# Editing a minibinder against a Levilactobacillus capsular polysaccharide biosynthesis protein

The target is a capsular polysaccharide biosynthesis protein from Levilactobacillus.

Target sequence: MEKQRRLLIEITKTLCGLPDSQGYLDGAPQPAVVTRLRQYQAAGYQVVLFTSRQMQTSDGNLERLNRYTARNTMKWLRRHQVPYDRLLFGKPWAGQGDYDIDDRVLHPGEFLQKTPAELLQLVAQRRQAVGAAW

Starting binder: MKTLREQILELVKKAKSQEEFKRLFREFLKEHGLPPPKNVKVVFEVTPDKTPEDLNAMIQMKYGDKQFWFYPDKGPQPNEPPHLR

Predicted structure:
């Protein structure tokens, strides 16, 4: 039984540009990324957006912080007609000196410049290279 | 009185961080004589047809090599650990 493929993509620094002078999501999304999301969704991918951005409040808890973040994020996504199937919050954000190491991690440039078939081939080649080294 | 599900939901609403939730959840399980999981993480989810008030909590965890999810703000789900249903 074949599972539906998923595109798991970070909202900040990937879908939207750098924050404006006030430091939040009110900027417009990257048009090329939005176009790619529509293409992937039309091709049958589940588009899963996530944000690791944490709202800062002196009285917040995980649920309240994420509800507030969800309100702002969903409003922005709706305003800019960004396609998605699921929106996730609470995943730890890679910060100071952090690196994501995985054979299925793509750089935004790779995502924008390559077709889905080329990306699948790239991931397969990376997996073989790692396996050959062991 | 309150079910395990309801009590776990209260922990999610009480916790101020992932680390605090992990600690509270581990203590809660110990108090109830239940086995501790590994790789505990709280994730919140919404879909485009919902509002922020409909945000769902999902607690990811591992027992052995198996990944489980627990949904404290929903009814029992098939992919939940049996002892938490």
């Amino acid at each position: 039984m074949e599972k539906q493929r998923r595109l798991l993509i970070e909202i900040t620094k990937t879908l939207c540009g750098l924050p404006d002078s006030q430091g939040y999501l009110d900027g417009a999304p990257q048009p090329a990324v939005v176009t790619r999301l529509r293409q992937y969704q039309a091709a049958g991918y589940q588009v899963v957006l996530f944000t690791s951005r944490q709202m800062q409040t002196s009285d917040g808890n995980l649920e309240r912080l994420n509800r507030y973040t969800a309100r702002n994020t969903m409003k922005w996504l709706r305003r800019h007609q960004v396609p998605y199937d699921r929106l996730l919050f609470g995943k730890p954000w890679a910060g100071q000196g952090d690196y994501d190491i995985d054979d299925r991690v793509l750089h935004p440039g790779e995502f924008l410049q390559k077709t889905p078939a080329e990306l699948l081939q790239l991931v397969a080649q990376r997996r073989q290279a790692v396996g050959a080294a062991w | 009185m309150k079910t395990l599900r309801e009590q776990i939901l209260e922990l999610v609403k009480k916790a101020k961080s992932q680390e605090e939730f992990k600690r509270l959840f581990r203590e809660f399980l110990k108090e109830h004589g239940l086995p501790p999981p590994k790789n505990v993480k709280v994730v919140f989810e919404v879909t485009p047809d919902k509002t922020p008030e409909d945000l769902n909590a999902m607690i990811q965890m591992k027992y052995g090599d198996k990944q489980f999810w627990f949904y404290p703000d929903k009814g029992p789900q098939p992919n939940e650990p049996p002892h938490l249903r």

All structures and binding changes here are computed predictions, unconfirmed by measurement.

## The binder's first strand and nearby loops

Q: How does the P48M+E53K design compare with the starting binder in affinity?

A: It is predicted to fall far short, with no reliable binding position. Binder loop residue P48 originally rests against target Y84 and D85, while E53 only grazes target R67 and R71. Lysine might repel those arginines, but either edit could be responsible.

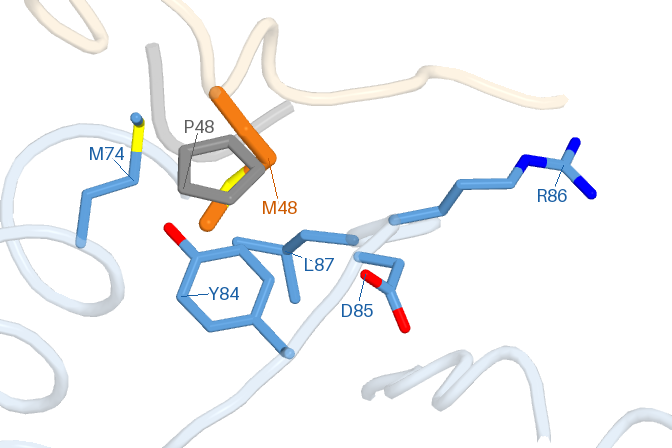
P48M near target M74, Y84, D85, R86 and L87, with the old side chain gray, the new one orange and target residues blue. Dashes in these pictures mark polar contacts in a single prediction; some don't hold up in repeat predictions, and the text doesn't count them.

Q: Can Q18S+E45Y be regarded as beneficial?

A: No, it is predicted to be very detrimental, yielding no convincing complex. Binder Q18 hardly meets the target, whereas E45, on the first strand, forms a salt bridge with target R86 and touches L88. Losing that charge pair is the likelier cause.

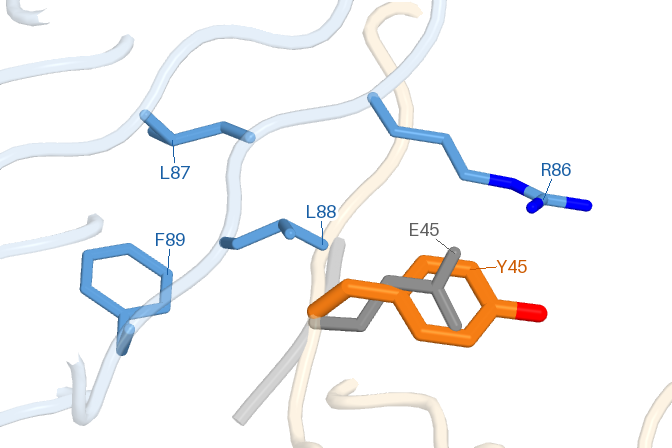
E45Y beside target R86, L87, L88 and F89.

Q: In which direction does F21V+F44Y shift affinity?

A: Downward, in the prediction. Tyrosine keeps binder F44's backbone hydrogen bond to target F89 but loses its packing against E63 and F89. Binder F21, in the second helix, has no stable target contact, though shrinking it might disturb the fold.

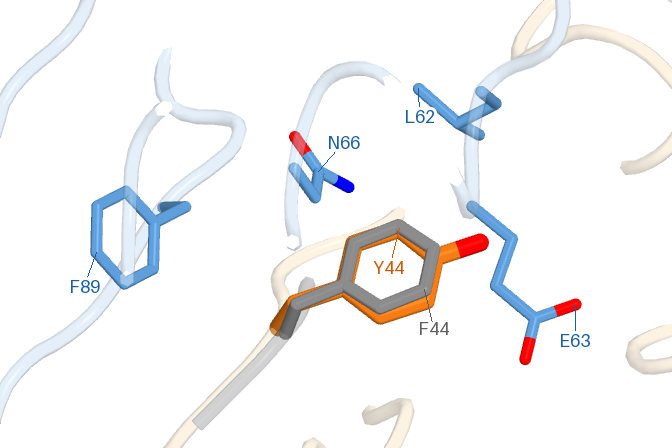
F44Y among target L62, E63, N66 and F89.

Q: Might the A15V design bind more poorly?

A: No; similar binding is expected. This binder loop position keeps its backbone hydrogen bond to target L62, and valine adds packing against that leucine without evident benefit. The starting binder remains the parent sequence.

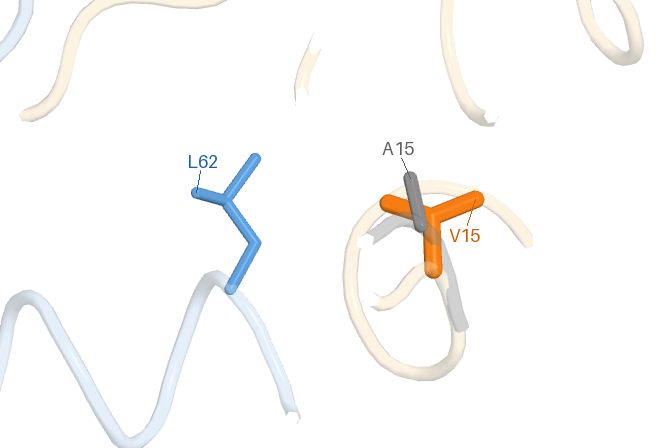
A15V beside target L62.

Q: Which binds more tightly, the P48I design or the parent sequence?

A: The parent sequence, as modelled. Isoleucine loses proline's contacts with target Y84 and D85, and binder F44 and L55 stop packing against target F89. Proline's rigid ring may shape the loop in a way that supports the wider interface.

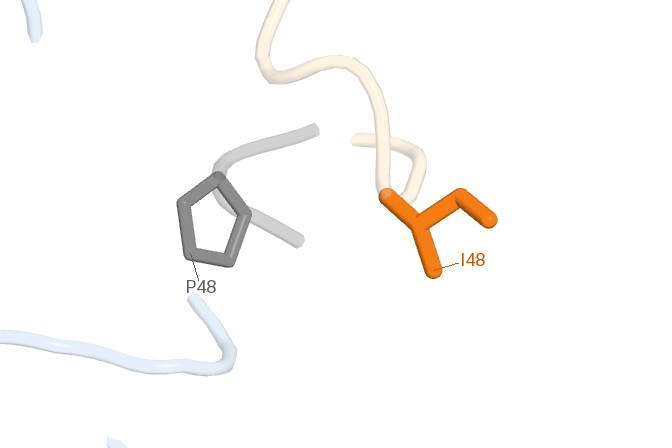
P48I, with no target residue close enough to draw.

Q: Does K41P make this a better binder?

A: No, it is predicted to be much worse, with no dependable placement on the target. Binder K41 lies against target P92 from the first strand, which proline, with its restricted backbone and missing amide hydrogen, may distort.

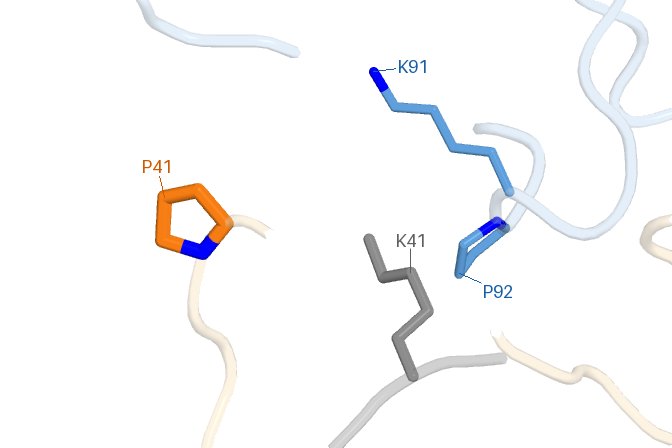
K41P near target K91 and P92.

Q: How does the P48L design compare with the parent sequence?

A: Its predicted affinity falls far short, and no clear bound arrangement emerges. Another larger hydrophobic residue fails to replace proline beside target Y84 and D85, suggesting that loop shape matters more than greasy bulk.

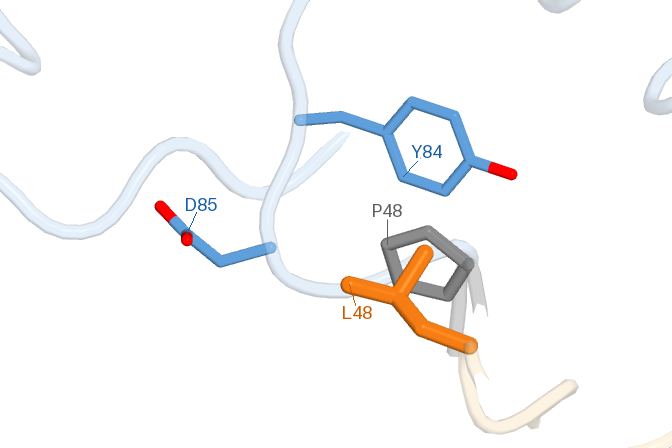
P48L beside target Y84 and D85.

Q: Is S17N beneficial for engaging the target?

A: No, it is predicted to be inconsequential. Serine and asparagine in this binder loop both merely brush target L62.

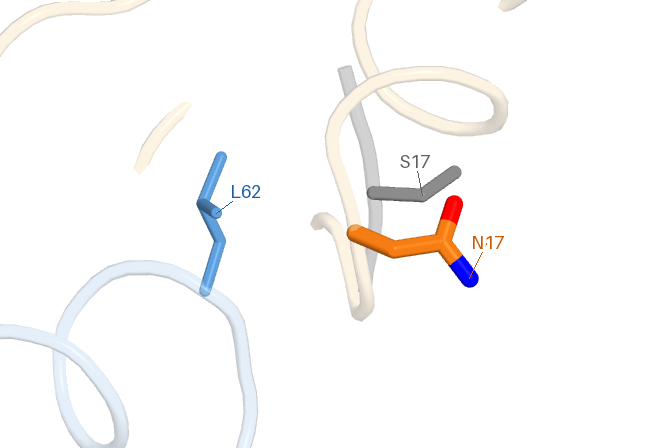
S17N near target L62.

Q: Which way does F44W+T47S move affinity?

A: Downward; affinity is expected to drop. Tryptophan keeps binder F44's contacts and reaches target G90, while serine retains only a faint touch on target M74. Binder V43 gains target F50, but binder K41 loses target P92. These mixed changes do not clearly explain the decline.

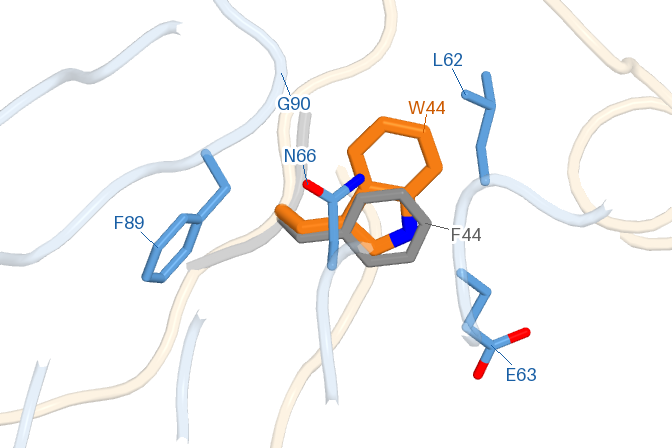
F44W among target L62, E63, N66, F89 and G90.

## The loop after the strand, and the first helix

Q: Might the L55E design bind more poorly?

A: Yes, far poorer binding is expected, without a trustworthy docked structure. Binder L55 nestles against target N66, R67 and F89. Despite the nearby arginine, burying a charge beside an aromatic ring is probably costly.

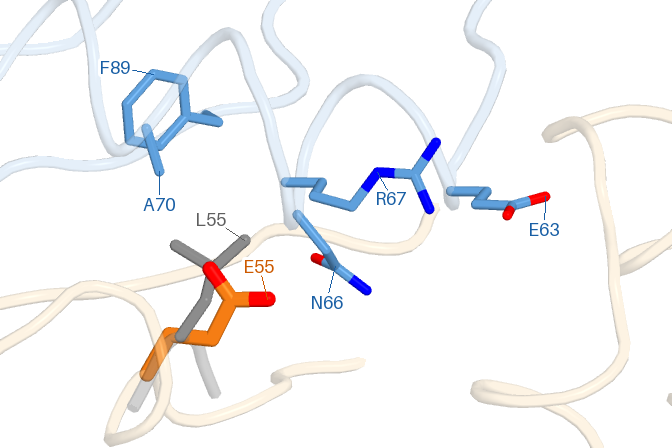
L55E among target E63, N66, R67, A70 and F89.

Q: Which binds more tightly, the L4K design or the parent sequence?

A: Neither; the predictions look equivalent. This position in the binder's first helix makes no lasting target contact with either side chain.

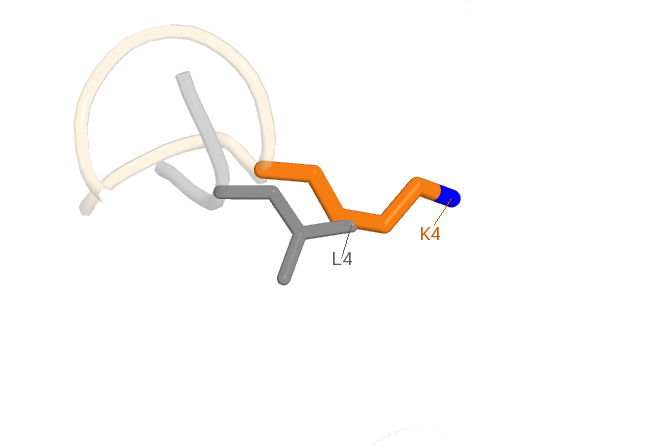
L4K, with no target residue near enough to show.

Q: Does T47N+P52M make a better binder?

A: No, a worse one is predicted. Binder P52 sits against target helix residues A70, R71 and M74, whereas methionine only skims M74. Position 47 loses its faint contacts, and packing elsewhere against target D85 and F89 disappears. The loop may shift, through either edit.

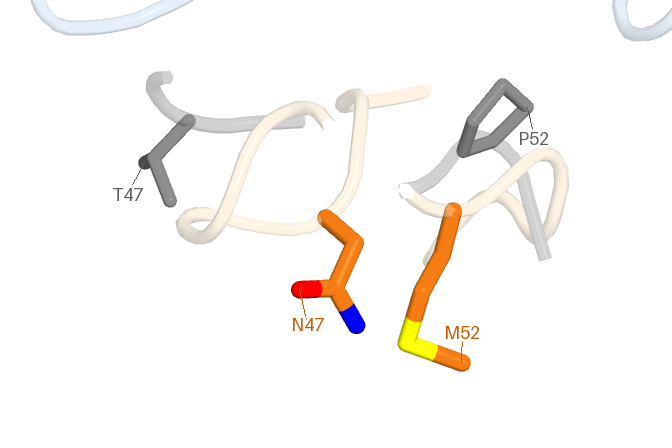
T47N+P52M, with no target residue close enough to draw.

## Around target L62 and P92

Q: How does the A15V+K41H design compare with the parent sequence?

A: It is predicted to outperform it, and becomes the new parent sequence. Valine again adds packing against target L62. Histidine keeps lysine's contact with target P92, adds G90 and K91, and hydrogen-bonds to the G90 backbone, although binder F44 loses its packing against target F89. Since A15V alone is neutral, the gain probably comes from histidine or from the combination.

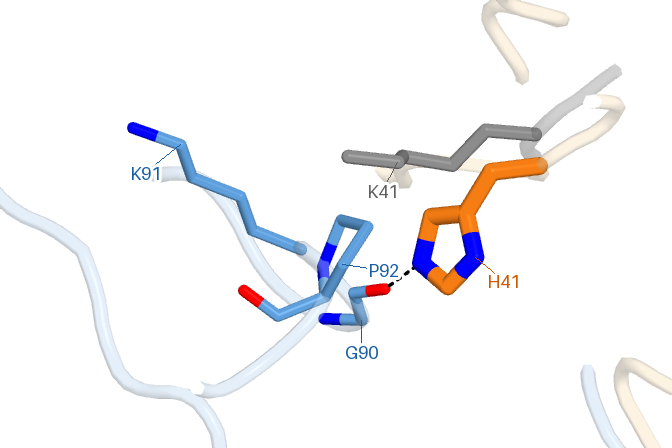
K41H beside target G90, K91 and P92.

Q: Can F44H be regarded as beneficial?

A: Yes, it is predicted to help, and joins A15V+K41H in the parent sequence. Histidine preserves the packing against target L62, E63 and N66 and the backbone bond to F89, and adds a hydrogen bond to N66. A compact polar ring seems to suit this partly polar site. Meanwhile, binder V42 gains contact with target L62, and binder H41 lets go of target G90.

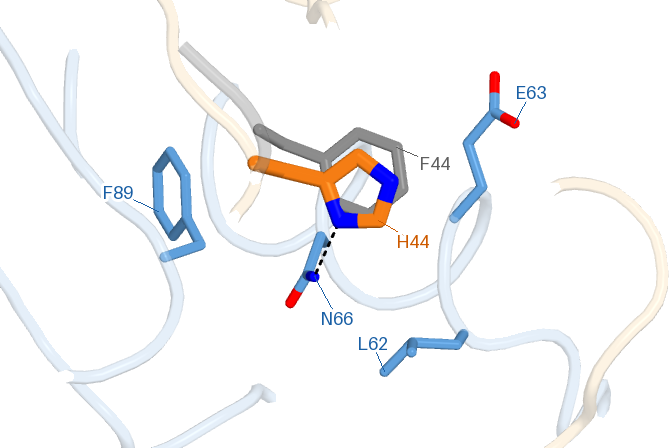
F44H among target L62, E63, N66 and F89.

Q: In which direction does H44W shift affinity?

A: Downward, as computed. Tryptophan touches the same residues but lacks the hydrogen bond to target N66. Binder V15 and V42 also lose packing against target L62, and binder K16 against target G60, suggesting that the larger ring pushes its neighbours away.

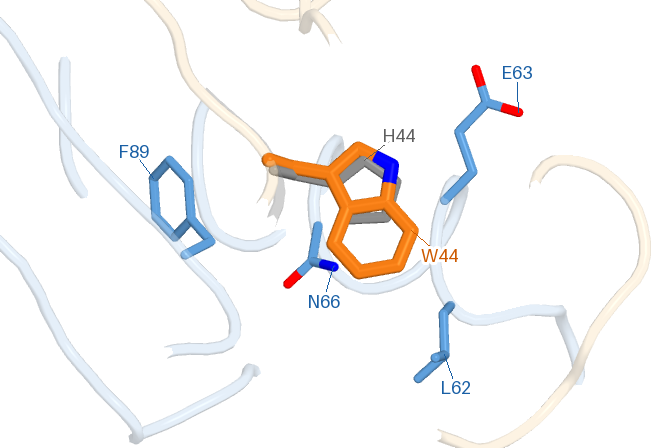
H44W among target L62, E63, N66 and F89.

## Charged contacts and their neighbours

Q: Might the E53D+Q60I design bind more poorly?

A: Yes, poorer binding is expected. In the current parent sequence, E53 forms a salt bridge with target R71, and Q60, on the binder's second strand, lies against target P92 and W93. The shorter aspartate only grazes target R67, and isoleucine makes no stable contact. Either loss could matter.

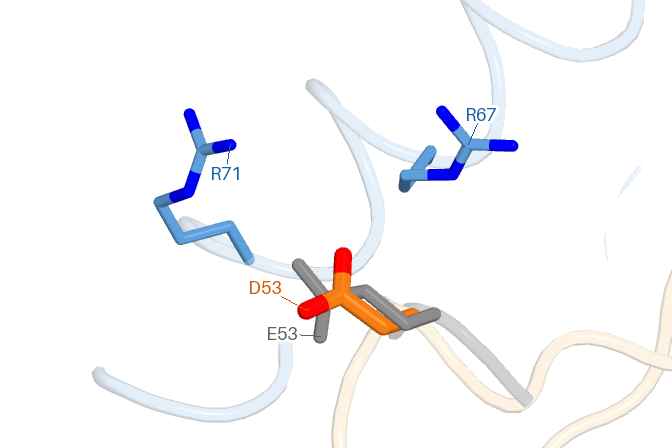
E53D near target R67 and R71.

Q: Which binds more tightly, the K13F design or the parent sequence?

A: The parent sequence is predicted to. This position in the binder's first helix keeps its backbone hydrogen bond to target N61, but trades a salt bridge with target E63 for simple packing. A positive charge probably suits that acidic neighbour better.

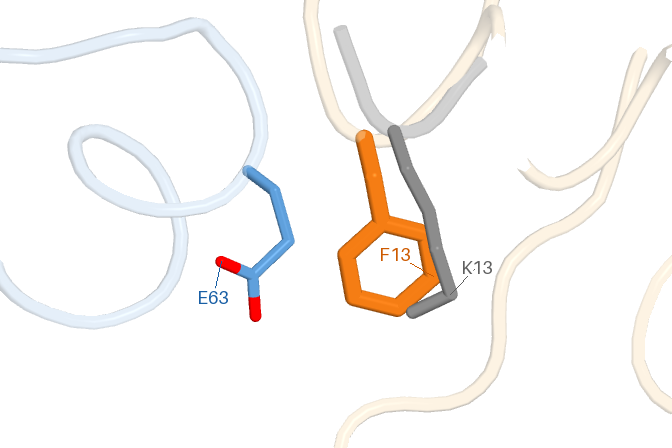
K13F beside target E63.

Q: Does E45I+E53N make a better binder?

A: No, a far worse one is predicted, with no credible bound structure. The edits remove the acidic groups that pair with target R86 and R71, respectively. Those salt bridges plausibly matter, though their contributions cannot be separated here.

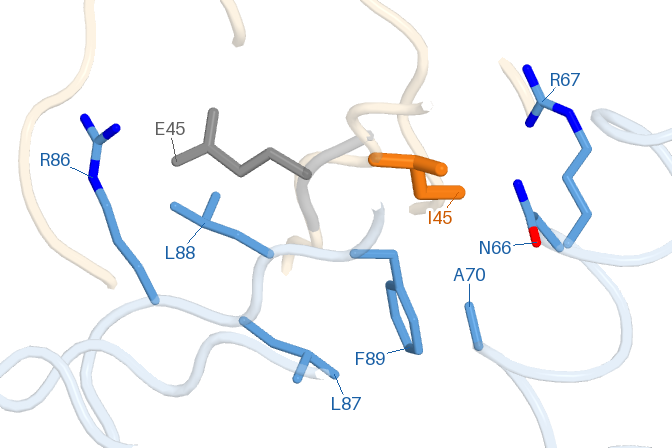
E45I with target N66, R67, A70, R86, L87, L88 and F89.

Q: How does the V15N design compare with the parent sequence?

A: It falls short in predicted affinity. Asparagine keeps the backbone bond to target L62 but loses valine's packing. Because alanine and valine perform alike in the starting binder, the cost may lie partly in placing a polar amide beside leucine.

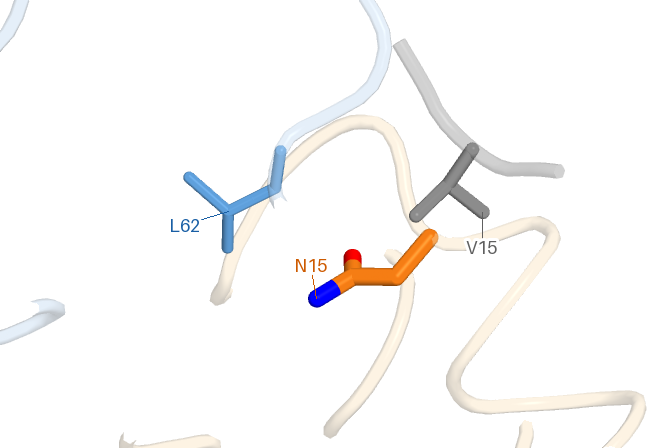
V15N beside target L62.

## The whole interface

The best design carries A15V+K41H+F44H. It is predicted to bind far better than the starting binder, and its interface is modelled with confidence.

Final sequence: MKTLREQILELVKKVKSQEEFKRLFREFLKEHGLPPPKNVHVVHEVTPDKTPEDLNAMIQMKYGDKQFWFYPDKGPQPNEPPHLR

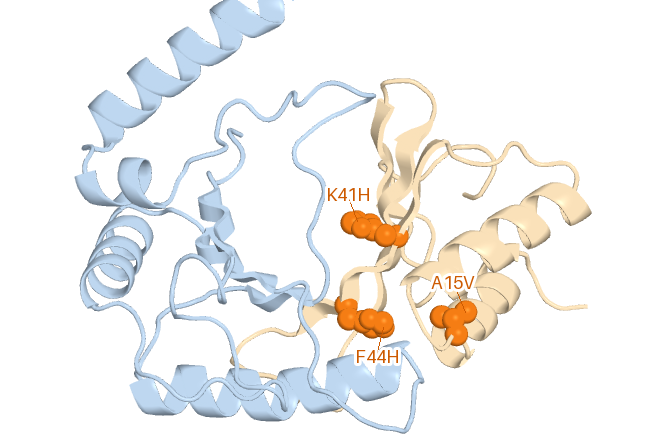
The final complex, with the target pale blue, the binder pale orange and the side chains changed by A15V+K41H+F44H as orange spheres.

The predictions favor a binder strand that pairs with the target's strand, through backbone hydrogen bonds from binder positions 44 and 46 to target F89 and L87. Along it, they favor histidine at 44, bonding to target N66, and histidine at 41, which in the final design touches target P92 and bonds to the K91 backbone. H41 is tested only alongside V15, a small nonpolar partner for target L62.

Around this core, they favor keeping binder K13, E45 and E53 opposite target E63, R86 and R71, although the evidence for both glutamates comes from paired edits. The loop after the strand does best with proline at 48, hydrophobic leucine at 55 and, less certainly, proline at 52.

The predictions argue against proline at binder position 41, larger rings at 44, bulky hydrophobic residues at 48, a negative charge at 55, a polar amide at 15 and edits that break the salt bridges.